# Nanobody substitutions against the toxin RelE

The target is the addiction module toxin RelE, the toxic partner in a toxin–antitoxin pair. The site considered here spans a helical surface, a neighboring strand and the N-terminus.

Target sequence: MYKITFLPDAENSFKKLDKPVQRRIAQKIDWLAENADKVIHHPLKSLPDDLRGLCKVRVGDYRIIYWVYDDAKHIKIYEIEHRGKDYRSIKVR

Starting nanobody: QLQLVESGGGLVQAGGSMRLSCAASRNISFDEVGWHRQAPGKQRELVAKILLIVTEYADSVKGRFTISRDNTKNTVYLQMNSLKVEDTAVYYCAALQPNLNITYWGQGTQVTVSS

Backbone model:
Amino acid sequence: MYKITFLPDAENSFKKLDKPVQRRIAQKIDWLAENADKVIHHPLKSLPDDLRGLCKVRVGDYRIIYWVYDDAKHIKIYEIEHRGKDYRSIKVR
Amino acid sequence: QLQLVESGGGLVQAGGSMRLSCAASRNISFDEVGWHRQAPGKQRELVAKILLIVTEYADSVKGRFTISRDNTKNTVYLQMNSLKVEDTAVYYCAALQPNLNITYWGQGTQVTVSS
């Protein structure tokens, strides 16, 4: 099972979600952590070099933006955002 | 099936501190886990809960109680500081499995705060 950490923007976004959405997001992250080595990860396109490798997965009207580090068995949650938001608002920290 | 076992309760003087533990039979890192309490003659009430990095507290315990977890031990804690006589209750650990909409409960541990 992969280790999960939240970056600060993702943490703040998660805290603002309604409880039912928080539970669905937690469920998807659990699934991702258990299956990261068996799942096709879908990279975002046209990213600046410092954001290269970010992947997305959909949960209802939201998507989880993350990096996966297979060697370290680690997933970093970069952001949780409503679908349709321009990913240019994403920042690496 | 999930089993939850509370420990750490007992008798404590008002103003004192106590830590409750809730040990789970499986990994609960992604479950919504909480502490509830039931005082004599009252309905069971939420005290604190945790889901991933988000915590929530009853107004009556804010600033005095802290929920935390150690995922390496499948254990959730409730640190109770500045205890008051009105904190006297049986404290229950609960874990909600959202996919199944099933809540699992522990057996409870008595906390008694004497003046």
């Amino acid at each position: 099972m992969y280790k999960i950490t939240f970056l600060p923007d993702a943490e703040n976004s998660f805290k603002k979600l309604d409880k039912p959405v928080q539970r669905r997001i937690a469920q998807k992250i659990d699934w991702l952590a258990e299956n990261a080595d068996k799942v096709i990860h879908h990279p975002l396109k046209s990213l600046p070099d410092d954001l290269r490798g970010l992947c997305k997965v959909r949960v209802g009207d939201y998507r989880i933006i993350y990096w996966v580090y297979d060697d370290a068995k680690h997933i970093k949650i970069y952001e949780i955002e409503h679908r349709g938001k321009d990913y240019r608002s994403i920042k690496v920290r | 099936q999930l089993q939850l076992v509370e420990s750490g309760g007992g008798l404590v003087q008002a103003g004192g501190s106590m830590r409750l533990s809730c040990a789970a039979s499986r990994n609960i890192s992604f479950d919504e886990v909480g502490w509830h309490r039931q005082a004599p003659g009252k309905q069971r009430e939420l005290v604190a809960k945790i889901l991933l990095i988000v915590t929530e507290y009853a107004d009556s315990v804010k600033g005095r109680f802290t929920i935390s977890r150690d995922n390496t031990k499948n254990t959730v804690y409730l640190q109770m500081n500045s205890l008051k006589v009105e904190d006297t209750a049986v404290y229950y650990c609960a874990a909600l499995q959202p996919n199944l909409n099933i809540t699992y409960w522990g057996q409870g541990t008595q906390v008694t705060v004497s003046s």

Numbering runs sequentially along each chain, without an antibody scheme. All structures and outcomes are computed rather than measured, so each verdict on binding is a prediction. Every trial alters the running best, initially the starting nanobody.

## Trial 1: E32W/V54E

What happens when CDR1 trades a glutamate for tryptophan and CDR2 trades a valine for glutamate?

Prediction: The pair is predicted to weaken binding. Neither the start nor this variant has a reliable pose, so contacts cannot explain why.

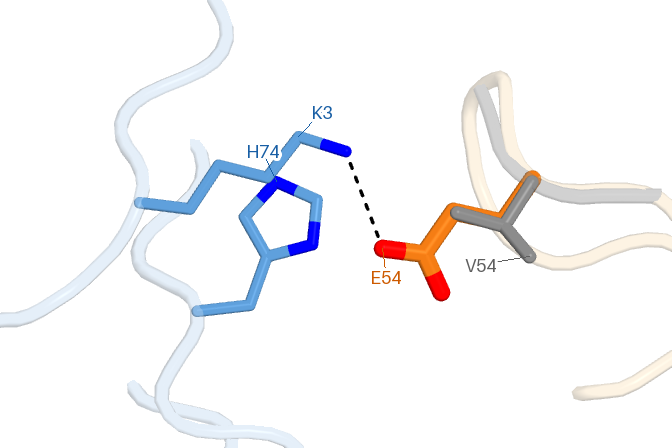
V54E near target K3 and H74 (blue), with the old side chain gray, the new one orange and the old binder overlaid on the new pose. Here and below, any dashes link polar atoms that lie close in one sampled model; the discussion ignores those that don't recur across predictions.

## Trial 2: L51M

How does flexible methionine compare with branched leucine in CDR2?

Prediction: It is inferior by the score. The pose remains uncertain, but keeping this position hydrophobic does not appear sufficient.

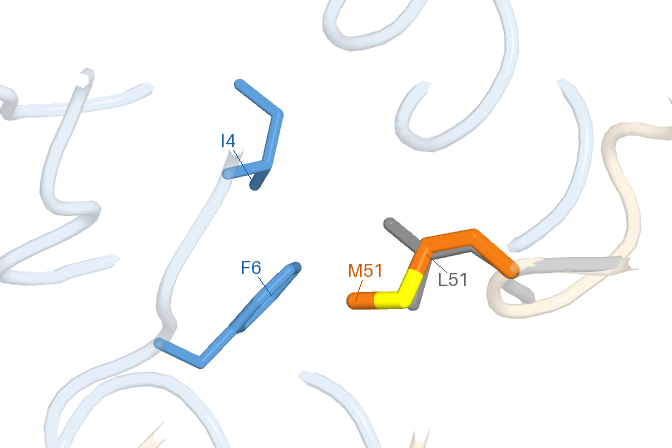
L51M near target I4 and F6, with the old binder overlaid on the new pose.

## Trial 3: F30L/L51I

What follows from removing a CDR1 aromatic ring and moving a CDR2 side chain's branch point?

Prediction: The predicted effect is negative, although both substitutions are conservative. No dependable pose shows which matters.

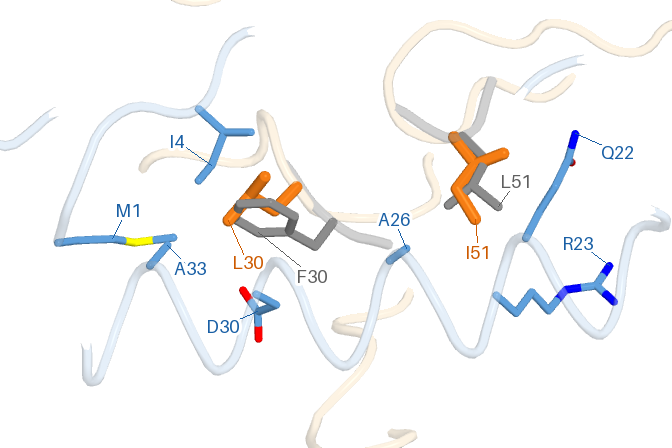
F30L/L51I with target residues including M1, I4, R23 and D30.

## Trial 4: E32D/P98Y

How does a shorter CDR1 acid fare alongside tyrosine in place of the CDR3 proline?

Prediction: The combination is computed to be unfavorable. Charge is preserved while reach and backbone freedom change, but the interface is unresolved.

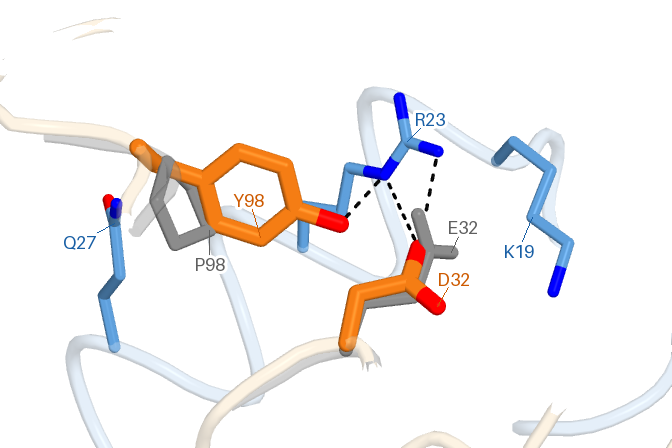
E32D/P98Y with target K19, R23 and Q27.

## Trial 5: V54Y/P98Y

What if CDR2 and CDR3 each receive a tyrosine?

Prediction: Binding is predicted to weaken. Aromatic rings can bury considerable surface, yet these two yield no trustworthy pose.

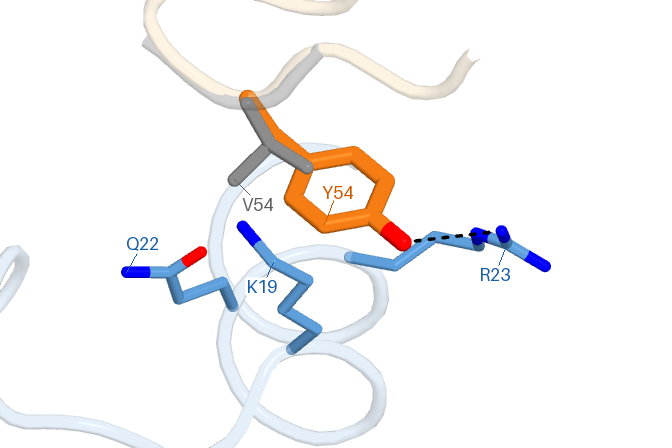
V54Y near target K19, Q22 and R23, with the old binder overlaid on the new pose.

## Trial 6: V54D

What does replacing this CDR2 valine with aspartate do?

Prediction: The variant is inferior by the score. Acids are costly to bury, and every replacement tried here loses valine's compact nonpolar shape, but without a settled pose these reasons are conjecture.

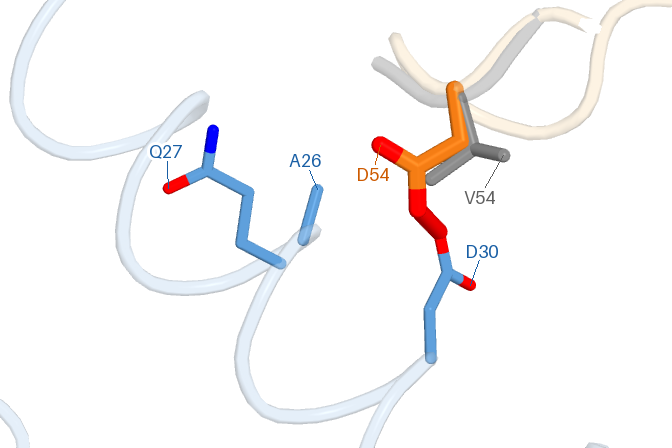
V54D near target A26, Q27 and D30, with the old binder overlaid on the new pose.

## Trial 7: P98Q/N99T

How does CDR3 respond to glutamine and threonine side by side?

Prediction: The computed effect is unfavorable. Removing proline's backbone restraint in favor of this polar pair leaves the binder's placement uncertain.

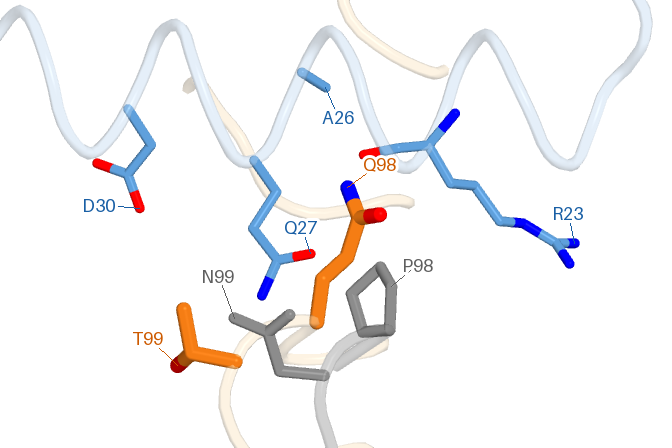
P98Q/N99T with target R23, A26, Q27 and D30.

## Trial 8: K49Y/L51H

What if two polar rings replace a lysine and a leucine in CDR2?

Prediction: They are predicted to weaken binding. A positive charge and an aliphatic side chain disappear together, with no reliable contacts to interpret.

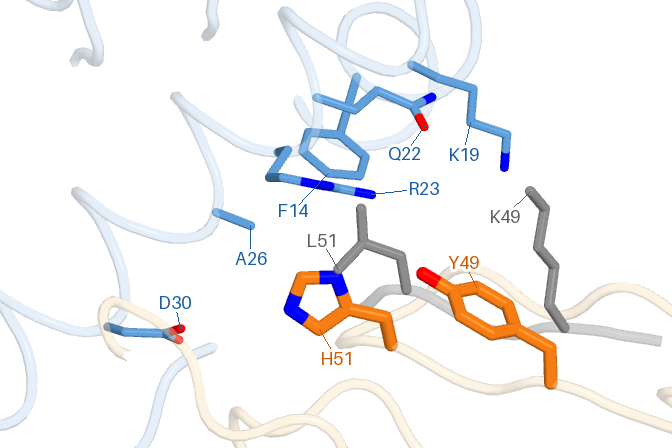
K49Y/L51H with target residues including F14, K19, Q22 and R23.

## Trial 9: F30K/P98Y

How does lysine in CDR1 combine with tyrosine in CDR3?

Prediction: The predicted effect is negative, and the pose is again undetermined. P98Y has appeared in three inferior pairs but never alone, so its own effect is unknown.

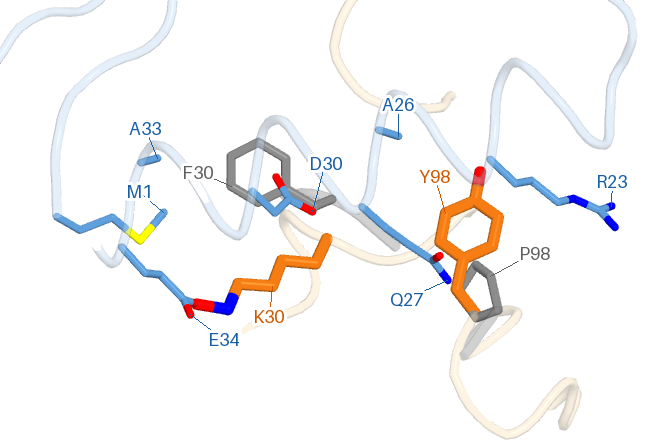
F30K/P98Y with target residues including M1, R23, Q27 and D30.

## Trial 10: P98L/N99S

What do leucine and serine do at these adjacent CDR3 positions?

Prediction: They are predicted to strengthen binding greatly, and this variant replaces the start as the running best. A credible pose emerges. Binder L98 rests against target R23 and Q27, with a backbone hydrogen bond to Q27, while binder S99 only grazes that glutamine.

Leucine plausibly frees the backbone while covering the nonpolar stems of those long target side chains, which may suit it better than glutamine or tyrosine. Still, neither substitution can take sole credit.

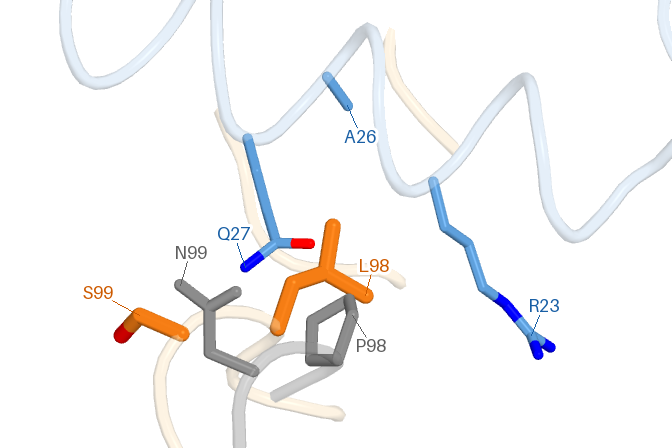
P98L/N99S with target R23, A26 and Q27.

## Trial 11: F30S/E56W

What if a CDR1 phenylalanine shrinks to serine while a CDR2 glutamate becomes tryptophan?

Prediction: The pair is superior by the score, and both substitutions are carried forward. Binder F30 lies against target M1, I4, I29 and D30, whereas serine touches and hydrogen-bonds to D30 alone. Binder E56 gives up a salt bridge with target K19, and the tryptophan finds no lasting partner.

The pose also shifts. Binder R26 meets target M1, binder N27 meets target K3, and binder S29 hydrogen-bonds to the backbone of target I4. Binder K49 escapes the like charge of target K19, while binder L51 leaves target Q22 and R23. The smaller serine may let CDR1 settle along the strand, though the two substitutions are not tested separately.

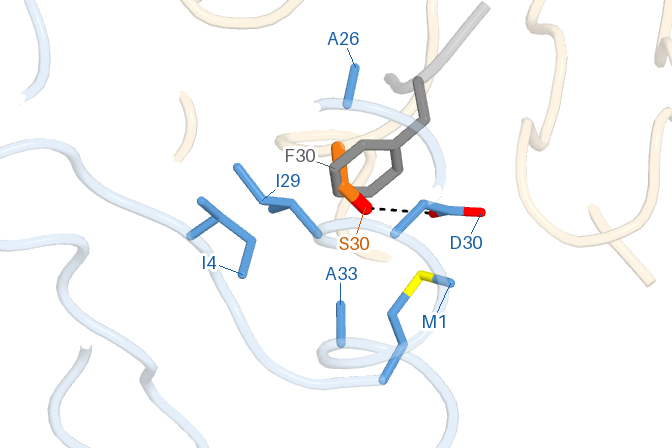
F30S with target residues including M1, I4, I29 and D30.

## Trial 12: L96D

What is the effect of exchanging this CDR3 leucine for an acid?

Prediction: It is computed to be strongly unfavorable. Binder L96 only brushes target R23, and aspartate might seem a natural partner for arginine, yet the variant has no reliable pose. So slight a contact does not explain the loss; leucine may support the loop's shape.

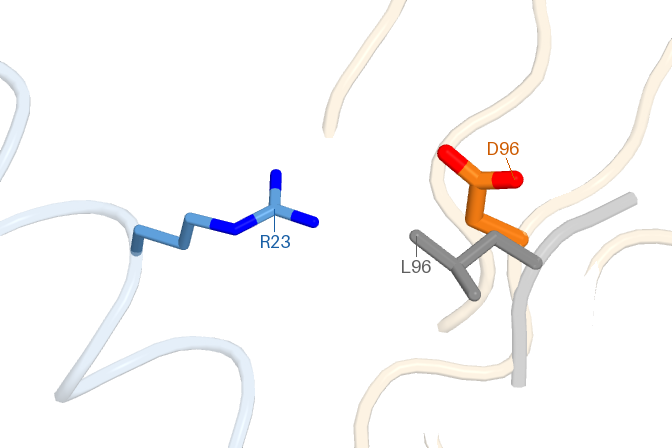
L96D with target R23.

## Trial 13: I53V

Does trimming one carbon from this CDR2 side chain matter?

Prediction: The trim is predicted to strengthen binding and joins the running best. Valine keeps isoleucine's contacts with target E11, F14 and K15 and adds target F6. The smaller branched side chain probably nestles more closely against the two aromatic rings.

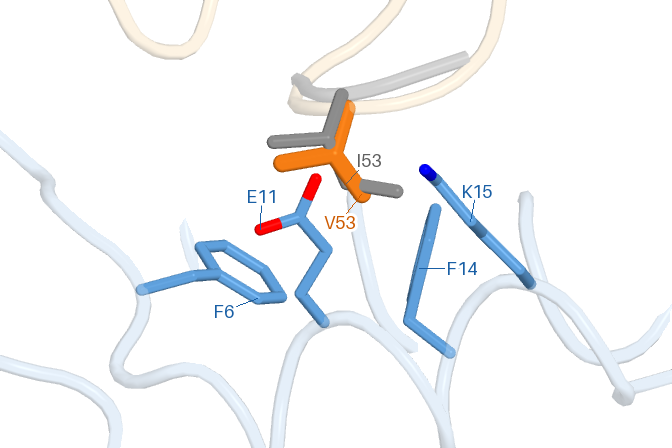
I53V with target F6, E11, F14 and K15.

## Trial 14: R26L

How does leucine serve in place of the CDR1 arginine?

Prediction: It is far inferior by the score. Binder R26 leans on target M1, and with leucine the pose becomes uncertain. Methionine might seem to invite a hydrophobic neighbor, but arginine's length or charge may matter in ways this contact does not reveal.

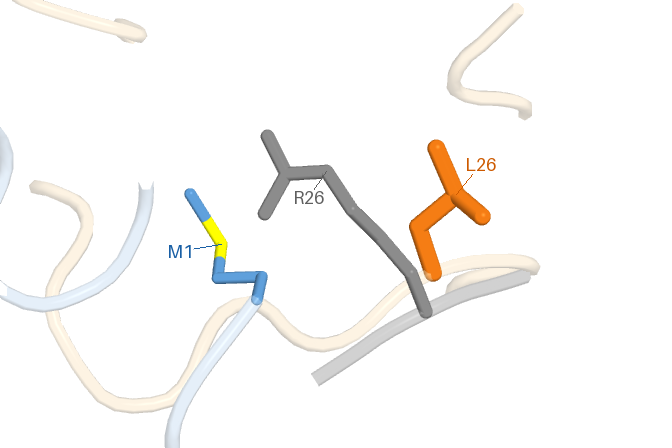
R26L near target M1, with the variant overlaid on the earlier design's pose.

## Trial 15: N27Y

What changes when a CDR1 asparagine becomes tyrosine?

Prediction: The predicted effect is negative. Both residues lie against target K3, but only asparagine hydrogen-bonds to the backbone of target Y2. Its short amide probably offers a geometry that the long ring cannot match.

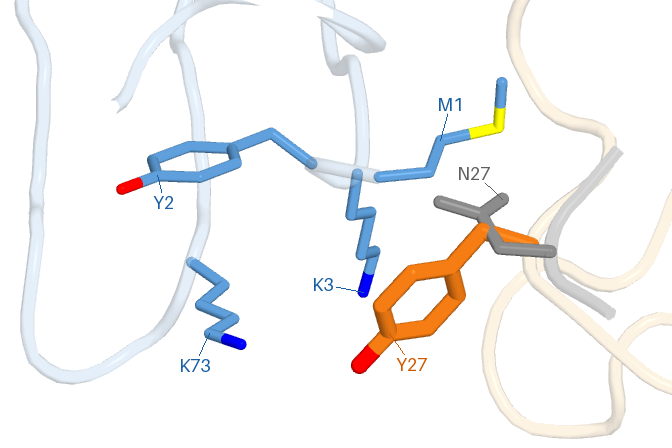
N27Y with target M1, Y2, K3 and K73.

## Trial 16: S29W

What follows when a CDR1 serine grows into tryptophan?

Prediction: Binding is predicted to weaken sharply. Binder S29 sits against target I4 and hydrogen-bonds to its backbone, whereas the variant cannot be placed with confidence. A bulky indole probably has no room so near the target's main chain.

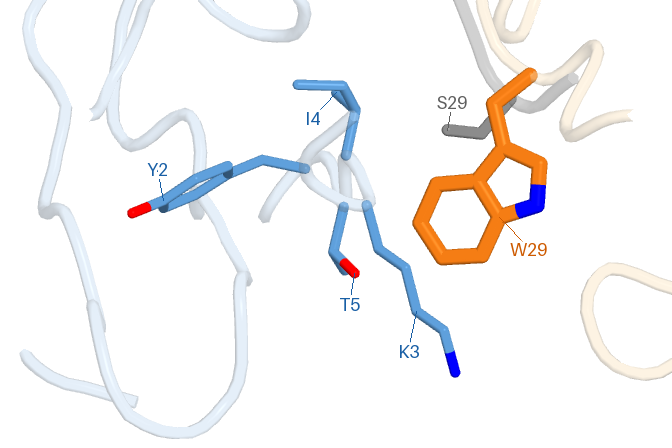
S29W with target Y2, K3, I4 and T5.

## Trial 17: D31Y/E32Q

What if two neighboring CDR1 acids become neutral?

Prediction: The pair is computed to be highly unfavorable. D31Y removes a like charge near target D30 and reaches target M1, while binder R26 loses its own contact with that methionine. E32Q reduces a salt bridge with target R23 to a glancing touch. These losses may outweigh any relief from repulsion, but their shares cannot be separated.

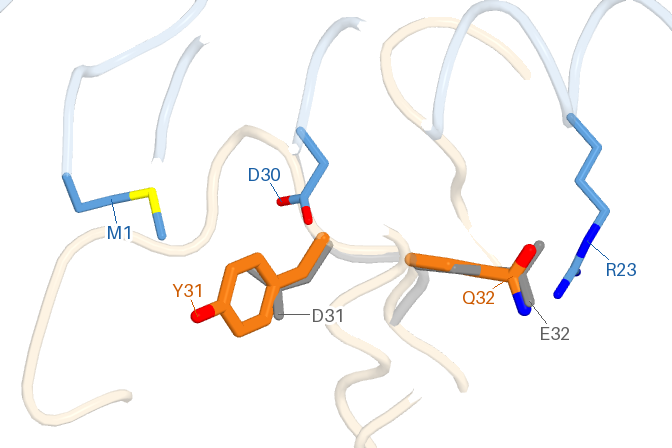
D31Y/E32Q with target M1, R23 and D30.

## Trial 18: L51W/L98I

How does enlarging a CDR2 leucine combine with rebranching one in CDR3?

Prediction: The predicted effect is strongly negative. In the running best, both leucines contact target A26, and binder L98 also meets target Q27 and D30, with a backbone hydrogen bond to the latter. The variant has no dependable pose. Either tryptophan's bulk or isoleucine's branching could spoil the fit against the helix.

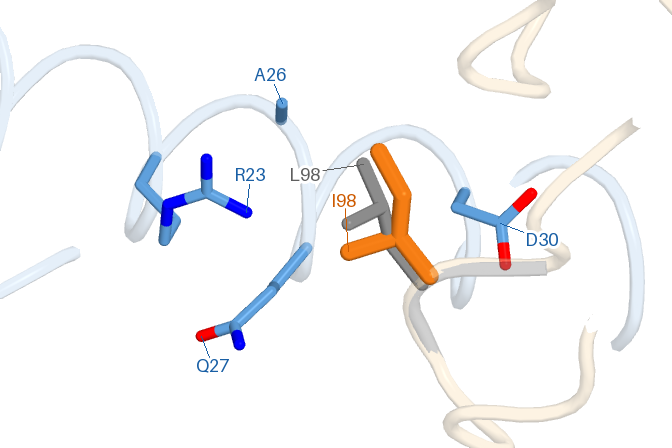
L98I with target R23, A26, Q27 and D30.

## The resulting design: F30S/I53V/E56W/P98L/N99S

The overall best comes from trial 13. It is far superior to the start by the score and has a confidently modeled interface.

Final sequence: QLQLVESGGGLVQAGGSMRLSCAASRNISSDEVGWHRQAPGKQRELVAKILLVVTWYADSVKGRFTISRDNTKNTVYLQMNSLKVEDTAVYYCAALQLSLNITYWGQGTQVTVSS

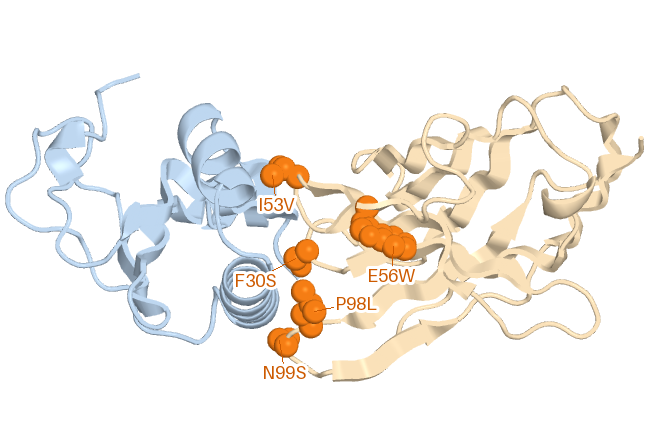
The whole final complex, with the target pale blue, the binder pale orange and side chains that differ from the start as orange spheres.

## What this target wants from a binder

Along the target's N-terminus and strand, the predictions favor small polar side chains that reach the backbone: binder N27 for target Y2 and binder S29 for target I4. Beside them, the long binder R26 covers target M1.

The hydrophobic patch around target F6 and F14 favors modest aliphatic residues, supplied by binder L52, V53 and V54. Binder L51 and L98 extend this nonpolar contact over target A26.

The charged helix residues favor polar partners. Binder S30 and S99 hydrogen-bond to target D30, binder Q97 hydrogen-bonds to target E34, and binder E32 forms a salt bridge with target R23. Like charges persist between binder D31 and target D30 and between binder K49 and target R23, and binder W56 has no demonstrated role.

The predictions argue against bulky rings at binder positions 27 and 29, leucine at 26, methionine at 51, and aspartate at 54 or 96. They also disfavor the pairs D31Y/E32Q and L51W/L98I. Overall, they favor close fit and well-placed hydrogen bonds over added bulk.